# Side-chain replacements in a nanobody against a bacterial four-helix bundle protein

Target, a four-helix bundle protein from bacteria: MAKFRFQDLLIWQRAVIVGNKLIDISEKLEEIKKFRFAEQLRGAALSVSNNIAEGSGSNSNPDFRRFLNFAHRSIFENANILLVLNLRTLVSDRDLADLLEELDVLARMISNFSKSLK

Starting binder, a 123-residue nanobody (VHH): EVQLVESGGGVVQPGGSLRLSCAASGFIFKLYNMYWYRQAAGIERELIASIRFNGSTKYVDSVKGRFTISRDNSENTMYLQMNSLRAEDTGLYYCASKSGLIFLLGADDPLYWGQGTLVTVSS

The predicted pose of the binder on its target:
């Protein structure tokens, strides 16, 4: 079966991995009836990989870079939501540290990949 | 403004124990790596223990098994429990901090330093 070319991108693969961890948190939030937080987090989690995948379909590298910038901004959105959840004791200090470190690595990888486009 | 204030230094006999504290302010403590350095007279500061913002620790060989670094994110404080102290542990002990998020919080920010607390191990 053929697969989409964006599936070969390391930035996409890592975005899906961390995205699934964020979605797991959103499901825990739903279990405790924090539906609005869960909805916001799930959207932010999907936005990272969505922008990478959409950008990979671009006709030009400048357009791909634009979508990579949106993916980068979505990482900040995820970081903000995690910080708010942590302040409300809905995400542990350990989960916060681990997820922010993964997002930090991903942000660097997206920036480096974007700069490498000719 | 970043501030790191060490306390808990003093005079102790060989084999004794001390607990150092480093109170931090001016940054989001739970997102920072924290370090203990020491400086004996006439030599350069040396890193002796570190604790990452995710909680993982590292020690130099000369203190392994005797010193324990820890942190309390709710009190914005790092600790160094020093047991089985020796004369060569005498020196000025410094707290230092650096962002754990290299890219999101800024690349390669310099280490921030405290003023130091004196530990003297003497018979």
């Amino acid at each position: 079966m053929a697969k989409f070319r964006f599936q070969d991108l390391l930035i996409w693969q890592r975005a899906v991995i961390v995205g699934n961890k964020l979605i797991d948190i959103s499901e825990k939030l739903e279990e405790i009836k924090k539906f609005r937080f869960a909805e916001q987090l799930r959207g932010a989690a999907l936005s990272v990989s969505n922008n990478i995948a959409e950008g990979s379909g671009s006709n030009s590298n400048p357009d791909f870079r634009r979508f990579l910038n949106f993916a980068h901004r979505s990482i900040f959105e995820n970081a903000n939501i995690l910080l708010v959840l942590n302040l409300r004791t809905l995400v542990s200090d350990r989960d916060l540290a681990d997820l922010l470190e993964e997002l930090d690595v991903l942000a660097r990888m997206i920036s480096n990949f974007s700069k490498s486009l000719k | 403004e970043v501030q790191l204030v060490e306390s808990g230094g003093g005079v102790v006999q060989p084999g004794g124990s001390l607990r150092l504290s480093c109170a931090a302010s001016g940054f989001i403590f739970k997102l920072y790596n924290m370090y203990w350095y020491r400086q004996a007279a006439g030599i350069e500061r040396e890193l002796i223990a570190s604790i990452r913002f995710n909680g993982s620790t590292k020690y130099v060989d000369s203190v392994k098994g005797r010193f324990t670094i820890s942190r309390d994110n709710s009190e914005n404080t790092m600790y160094l429990q020093m047991n089985s102290l020796r004369a060569e542990d005498t020196g000025l002990y410094y707290c230092a901090s650096k962002s754990g998020l290299i890219f999101l919080l800024g690349a390669d920010d310099p280490l921030y330093w405290g003023q130091g607390t004196l530990v003297t191990v003497s018979s």

The site lay on the target's helices, where the nonpolar F76, A97, L100, L103 and A107 sat among polar and charged residues, including the acidic D93, E101 and D104. All three of the binder's CDR loops reached it. Numbering is sequential along each chain and follows no antibody scheme.

All structures and changes in binding described here were computed, not measured. Each step made one or more replacements in the running best binder.

## Step 1: I102R + F103K

In CDR3, I102 and F103 both made backbone hydrogen bonds to target D104, and the F103 ring lay against target H72, A107, R108 and S111. The variant's predicted grip on the target loosened sharply. It could not be placed reliably, and the starting design was kept. Added positive charge near target R108, loss of the ring, or both may have been responsible.

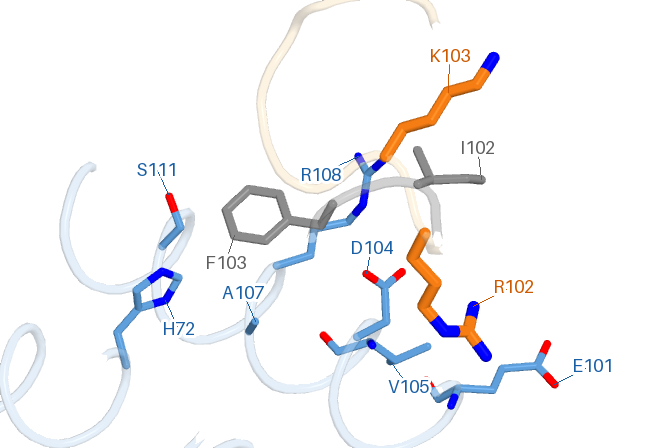
I102R + F103K laid onto the earlier pose near target H72, D104 and R108, with old side chains gray, new ones orange and target residues blue. The close-ups each come from a single predicted structure, whose polar contacts are dashed; only those that persist from model to model count as bonds in the text.

## Step 2: F103Y + L104D

Next to F103 and its patch around target A107, binder L104 touched target F76, L103 and D104. The binder bearing both replacements was predicted to stick far worse than the running best. No dependable pose emerged. Aspartate would plausibly suffer between hydrophobic side chains and the like-charged target D104, although its effect was not separated from the tyrosine's.

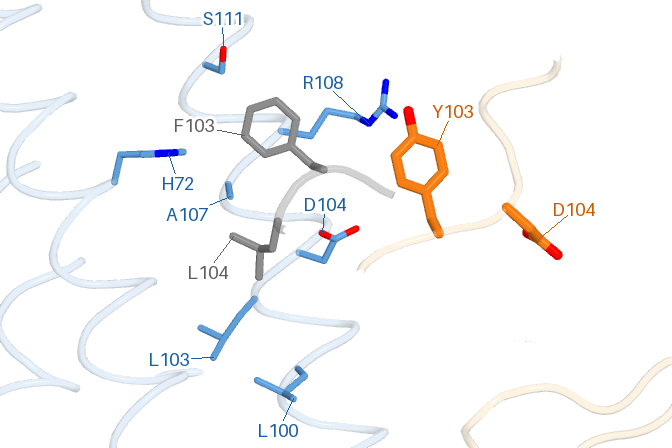
F103Y + L104D superimposed on the earlier pose, with target H72, L100, L103 and D104.

## Step 3: F53R + I102G

F53, in CDR2, rested on target A97 and E101, while I102 bonded through the backbone to target D104. Honestly, the mutant looked like a step backward in the predictions. Its position on the target was uncertain. Arginine may have covered target A97 poorly, or glycine may have made CDR3 too flexible.

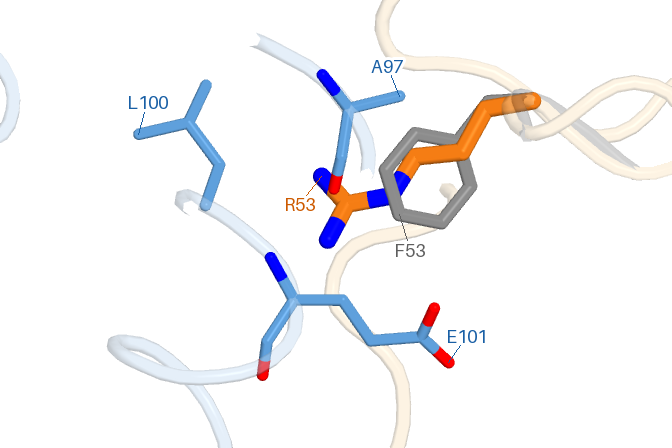
F53R laid onto the earlier pose beside target A97, L100 and E101.

## Step 4: F103Q

This replacement removed only the ring that met target H72, A107, R108 and S111. F103Q was predicted to render the binder much less potent at binding the target. The new contacts could not be established, but the loss belonged to this position alone. A flexible, polar amide probably could not substitute for a broad aromatic face lying along the helices.

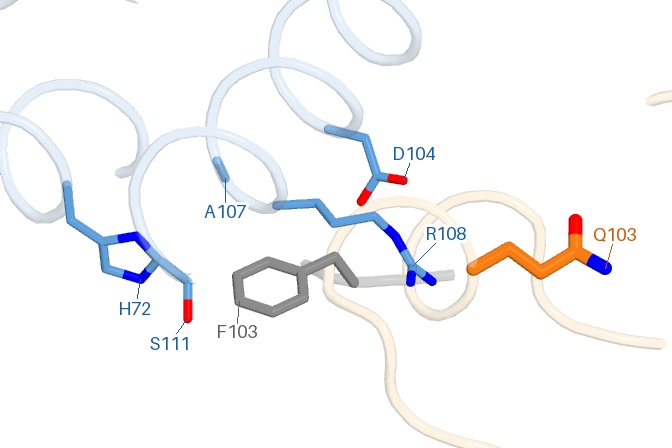
F103Q overlaid on the earlier pose among target H72, A107, R108 and S111.

## Step 5: F53Q + N54D

In CDR2, F53 covered target A97 and E101, and N54 only grazed target A97, D98 and E101. In the modelling, the binder carrying this pair greatly underperformed the running best. It had no well-defined pose. Glutamine gave up nonpolar surface and aspartate brought negative charge toward an acidic patch, so either could have contributed.

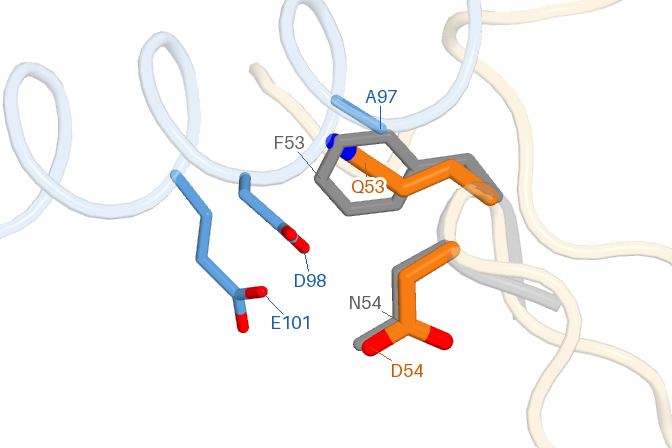
F53Q + N54D placed on the earlier pose, with target A97, D98 and E101.

## Step 6: F53V

The F53 ring over target A97 and E101 became a small, branched hydrophobic side chain. The variant's computed grip loosened, leaving the starting design as the running best. Its placement was too uncertain to assign contacts. Valine may simply have been too short, which would mean that this position needed reach as well as nonpolar character.

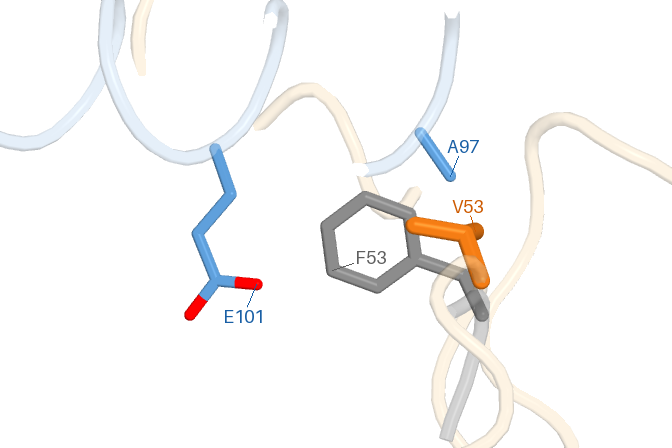
F53V beside target A97 and E101.

## Step 7: I102P

The contact made by I102 in CDR3 was a backbone hydrogen bond to target D104. The binder bearing I102P was predicted to stick far better, and it became the running best. P102 lost that bond and only brushed target D104, so the contacts did not explain the gain. Proline restricts backbone rotation, and it may have held the loop in a shape that presented binder F103 and L104 to the target.

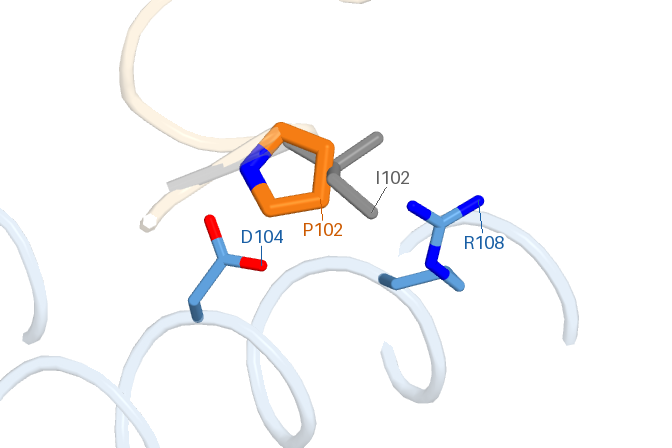
I102P with target D104 and R108.

## Step 8: R52L + F103N

R52, in CDR2, formed a salt bridge with target E101, and F103 occupied the patch between target H72 and S111. By prediction, this mutant looked like a long step backward. No trustworthy pose was found. Losing the ring could have been enough, as it was with F103Q, so the cost of removing the salt bridge remained unknown.

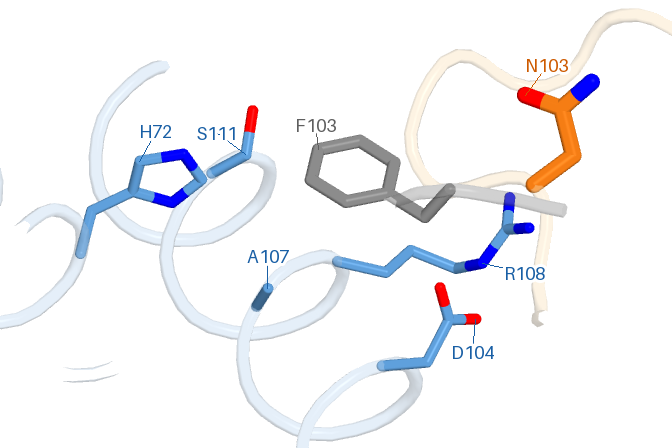
F103N laid onto the earlier pose near target H72, A107, R108 and S111.

## Step 9: I28L + L101I

I28, in CDR1, had no lasting contact with the target, whereas L101, in CDR3, leaned on target L100 and D104. The pair was predicted to render the binder more potent at binding, and both replacements were carried forward. L28 still made no steady contact and I101 kept the same partners, leaving no obvious explanation. Isoleucine branches close to the backbone and may have steadied the loop beside P102, but neither replacement was tested alone.

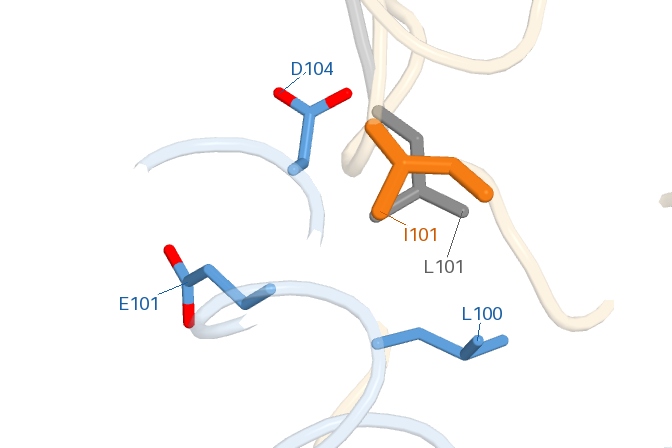
L101I with target L100, E101 and D104.

## Step 10: K30I + I101L

K30, in CDR1, made a hydrogen bond to target N86 and a salt bridge with target D93, while I101 met target L100 and D104. The binder carrying these replacements fell far short of the running best in predicted binding. I30 traded the polar bonds for contact with target L96, and L101 kept its partners, but binder L104 lost contact with target L103. The missing lysine bonds and the return to leucine may both have mattered.

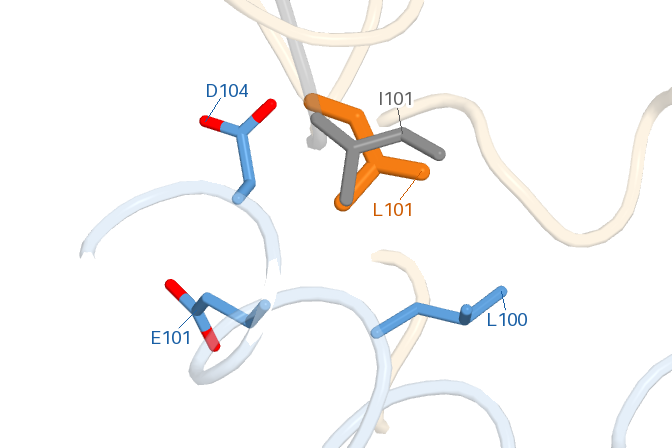
I101L near target L100, E101 and D104.

## Step 11: P102Y + F103Q

P102 skimmed target D104, while F103 bonded to that residue through the backbone and lay against target A107, R108 and S111. The variant's modelled grip loosened greatly. Its binding position could not be settled. Glutamine had already been costly alone, and removing proline may have added to the loss.

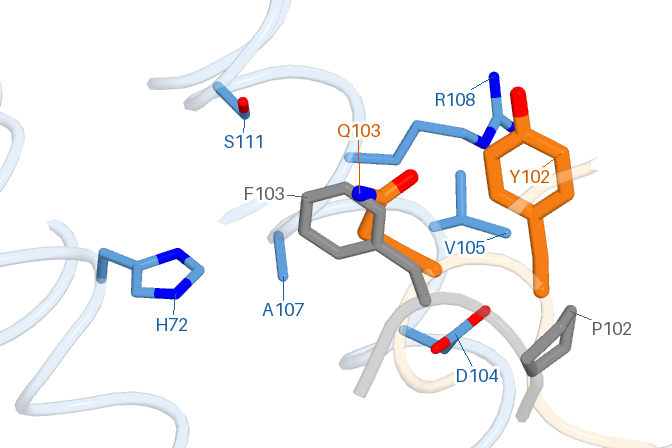
P102Y + F103Q superimposed on the earlier pose, with target D104, A107, R108 and S111.

## Step 12: I101H

I101 sat against target L100 and D104. The binder bearing histidine there was expected to stick much worse than the running best. No reliable contacts could be read. A flat, polar imidazole was probably a poorer partner for target L100 than an aliphatic side chain.

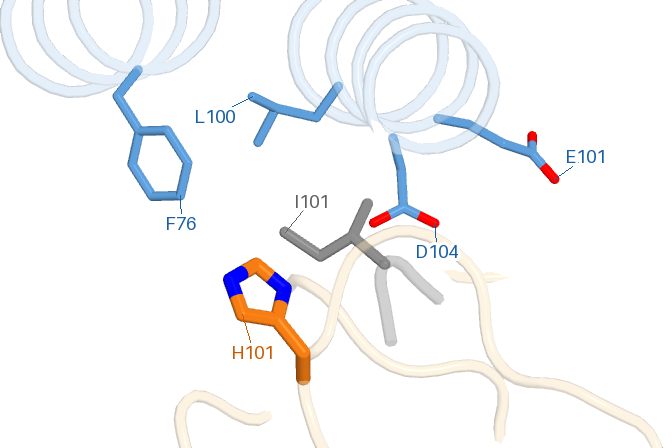
I101H overlaid on the earlier pose among target F76, L100, E101 and D104.

## Step 13: I101L + P102I

These replacements restored the starting CDR3, removing I101 from target L100 and D104 and P102 from the edge of target D104. Frankly, the mutant looked like a major setback in the predictions. L101 kept the same partners, and I102 regained its backbone hydrogen bond to target D104. That bond seemed to be worth less than the loop shape it displaced.

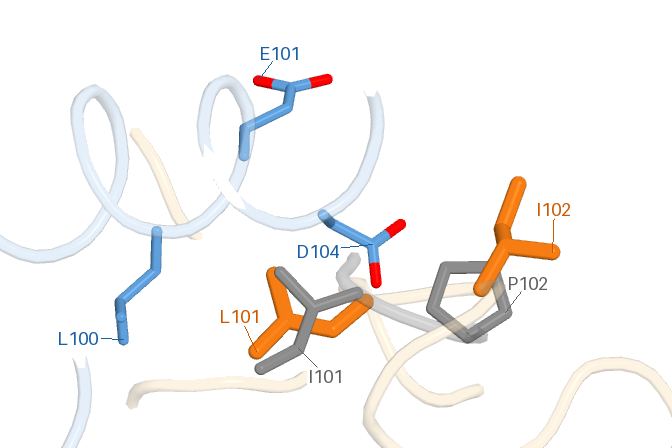
I101L + P102I beside target L100, E101 and D104.

## Step 14: P102Y

Only P102, with its faint contact to target D104, was replaced. P102Y was predicted to leave the binder far less potent at binding than the running best. Tyrosine merely grazed target D104 and R108, and binder L104 lost contact with target L103. The larger ring added little, and the change farther along CDR3 suggested that position 102 influenced how the loop sat.

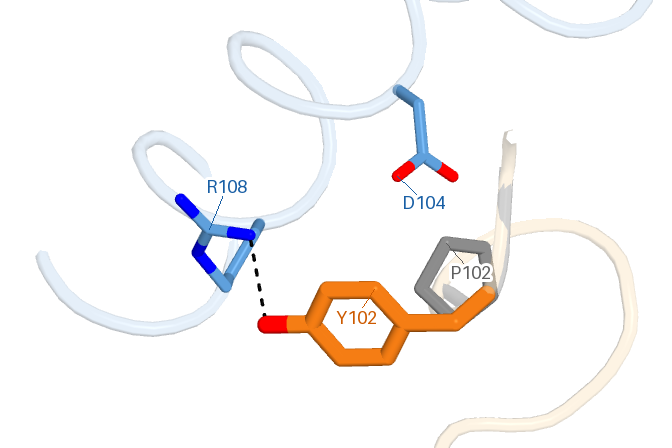
P102Y with target D104 and R108.

## Step 15: F53L + P110E

F53 rested on target A97 and E101, while P110, in CDR3, had no persistent target contact. The binder carrying both replacements outperformed the running best in computed binding and took its place. L53 kept the ring's partners, E110 made no steady contact, and binder I101 now also reached target E101. Leucine may have offered the reach that valine lacked with less bulk than phenylalanine, although an indirect effect of P110E could not be excluded.

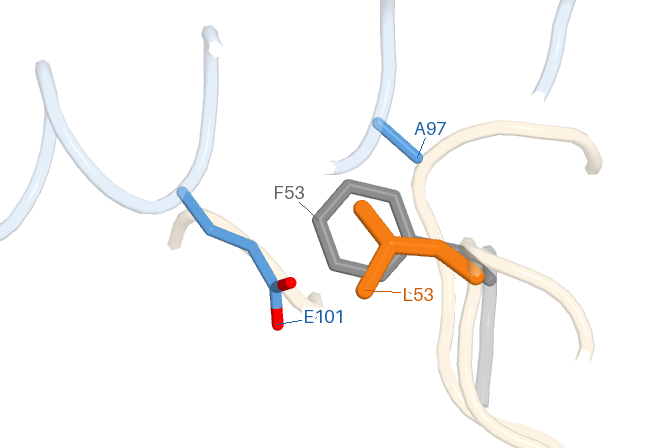
F53L next to target A97 and E101.

## Step 16: R52A + L53V

R52 held the salt bridge to target E101, and L53 touched target A97 and E101. The variant's predicted grip slackened severely. A52 made no steady contact, while V53 retained leucine's partners. The lost charge pair was a likely cause, but valine had been unfavorable in step 6 and may have shared the responsibility.

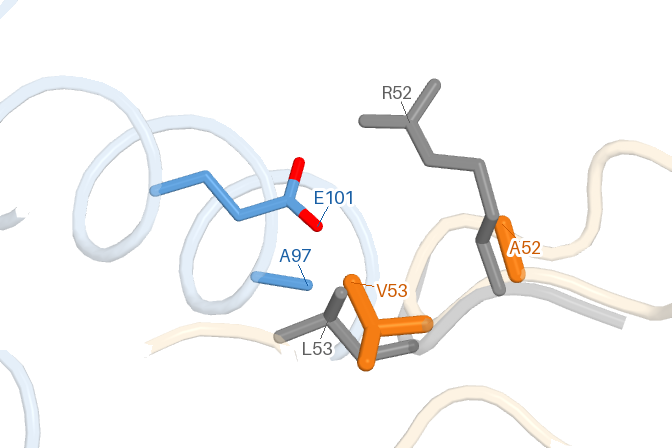
R52A + L53V with target A97 and E101.

## Step 17: P102R

P102, still only in light contact with target D104, became arginine. This binder was predicted to stick worse than the running best. R102 made a backbone hydrogen bond to target D104, and binder L104 gained contacts with target I75 and A107. The added contacts did not account for the decline, which again suggested that proline's rigidity mattered more.

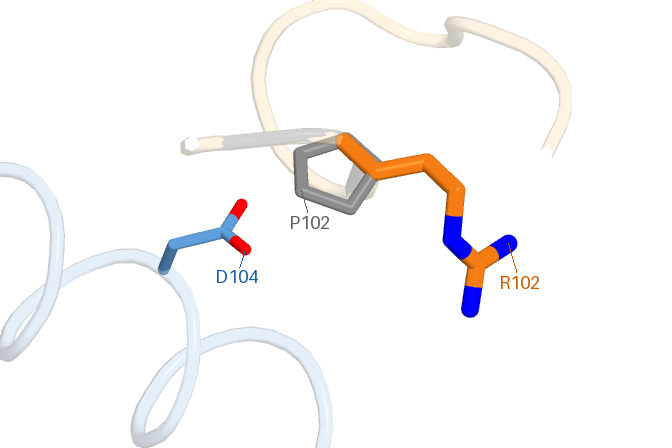
P102R beside target D104.

## Step 18: R52H + F103S

R52 paired with target E101, and F103 covered target H72, A107, R108 and S111. In the modelling, the mutant looked like a large step backward. It could not be positioned with any certainty. Histidine, shorter and mostly uncharged, would be unlikely to keep the salt bridge, and serine would leave most of the ring's patch uncovered.

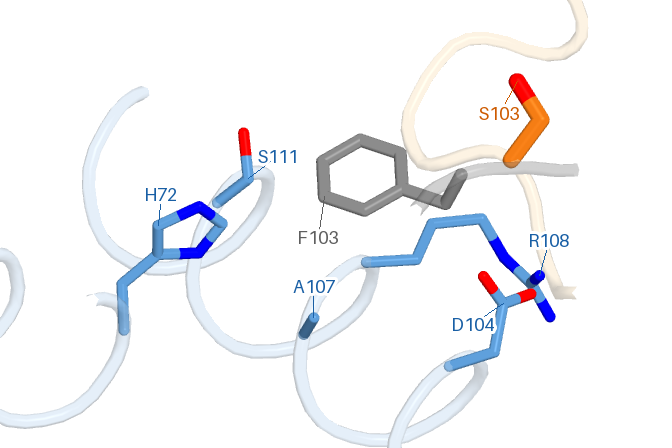
F103S laid onto the earlier pose among target H72, A107, R108 and S111.

## The resulting design: I28L + F53L + L101I + I102P + P110E

The overall best was the design from step 15: EVQLVESGGGVVQPGGSLRLSCAASGFLFKLYNMYWYRQAAGIERELIASIRLNGSTKYVDSVKGRFTISRDNSENTMYLQMNSLRAEDTGLYYCASKSGIPFLLGADDELYWGQGTLVTVSS

It was predicted to bind far better than the starting design, with a confidently modelled interface.

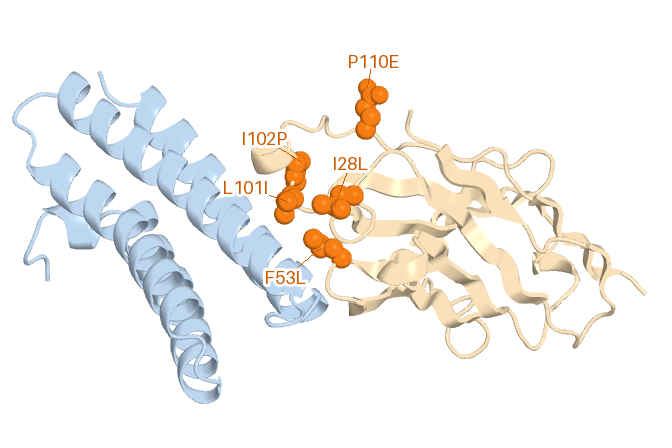
The whole final complex, with the target pale blue, the binder pale orange and the side chains that differ from the start as orange spheres.

## What this target wants from a binder

The predictions favored a hydrophobic, probably stiff CDR3 segment around target D104. Binder I101 lay on target L100, F103 covered target H72, A107, R108 and S111, and L104 met target F76 and L103. Binder F103 and L104 also made backbone hydrogen bonds to target D104. Proline at binder position 102 gave the only gain traced to a single replacement, and it outdid isoleucine, tyrosine and arginine despite scarcely touching the target.

Around that segment, the favored designs kept positive charges opposite the target's acids, with binder K30 at target D93 and binder R52 at target E101, although neither was replaced alone. They also kept binder L31 on target L100 and a sizeable nonpolar side chain, leucine or phenylalanine, at binder position 53. In the final model, binder N54 and framework N73 hydrogen-bonded to target D98 and D93, respectively.

In the binder, the predictions argued directly against valine at 53, histidine at 101, glutamine at 103 and giving up proline at 102. Paired replacements also cautioned, less specifically, against other polar side chains at 103, aspartate at 54 or 104, and removing the charge at 30 or 52.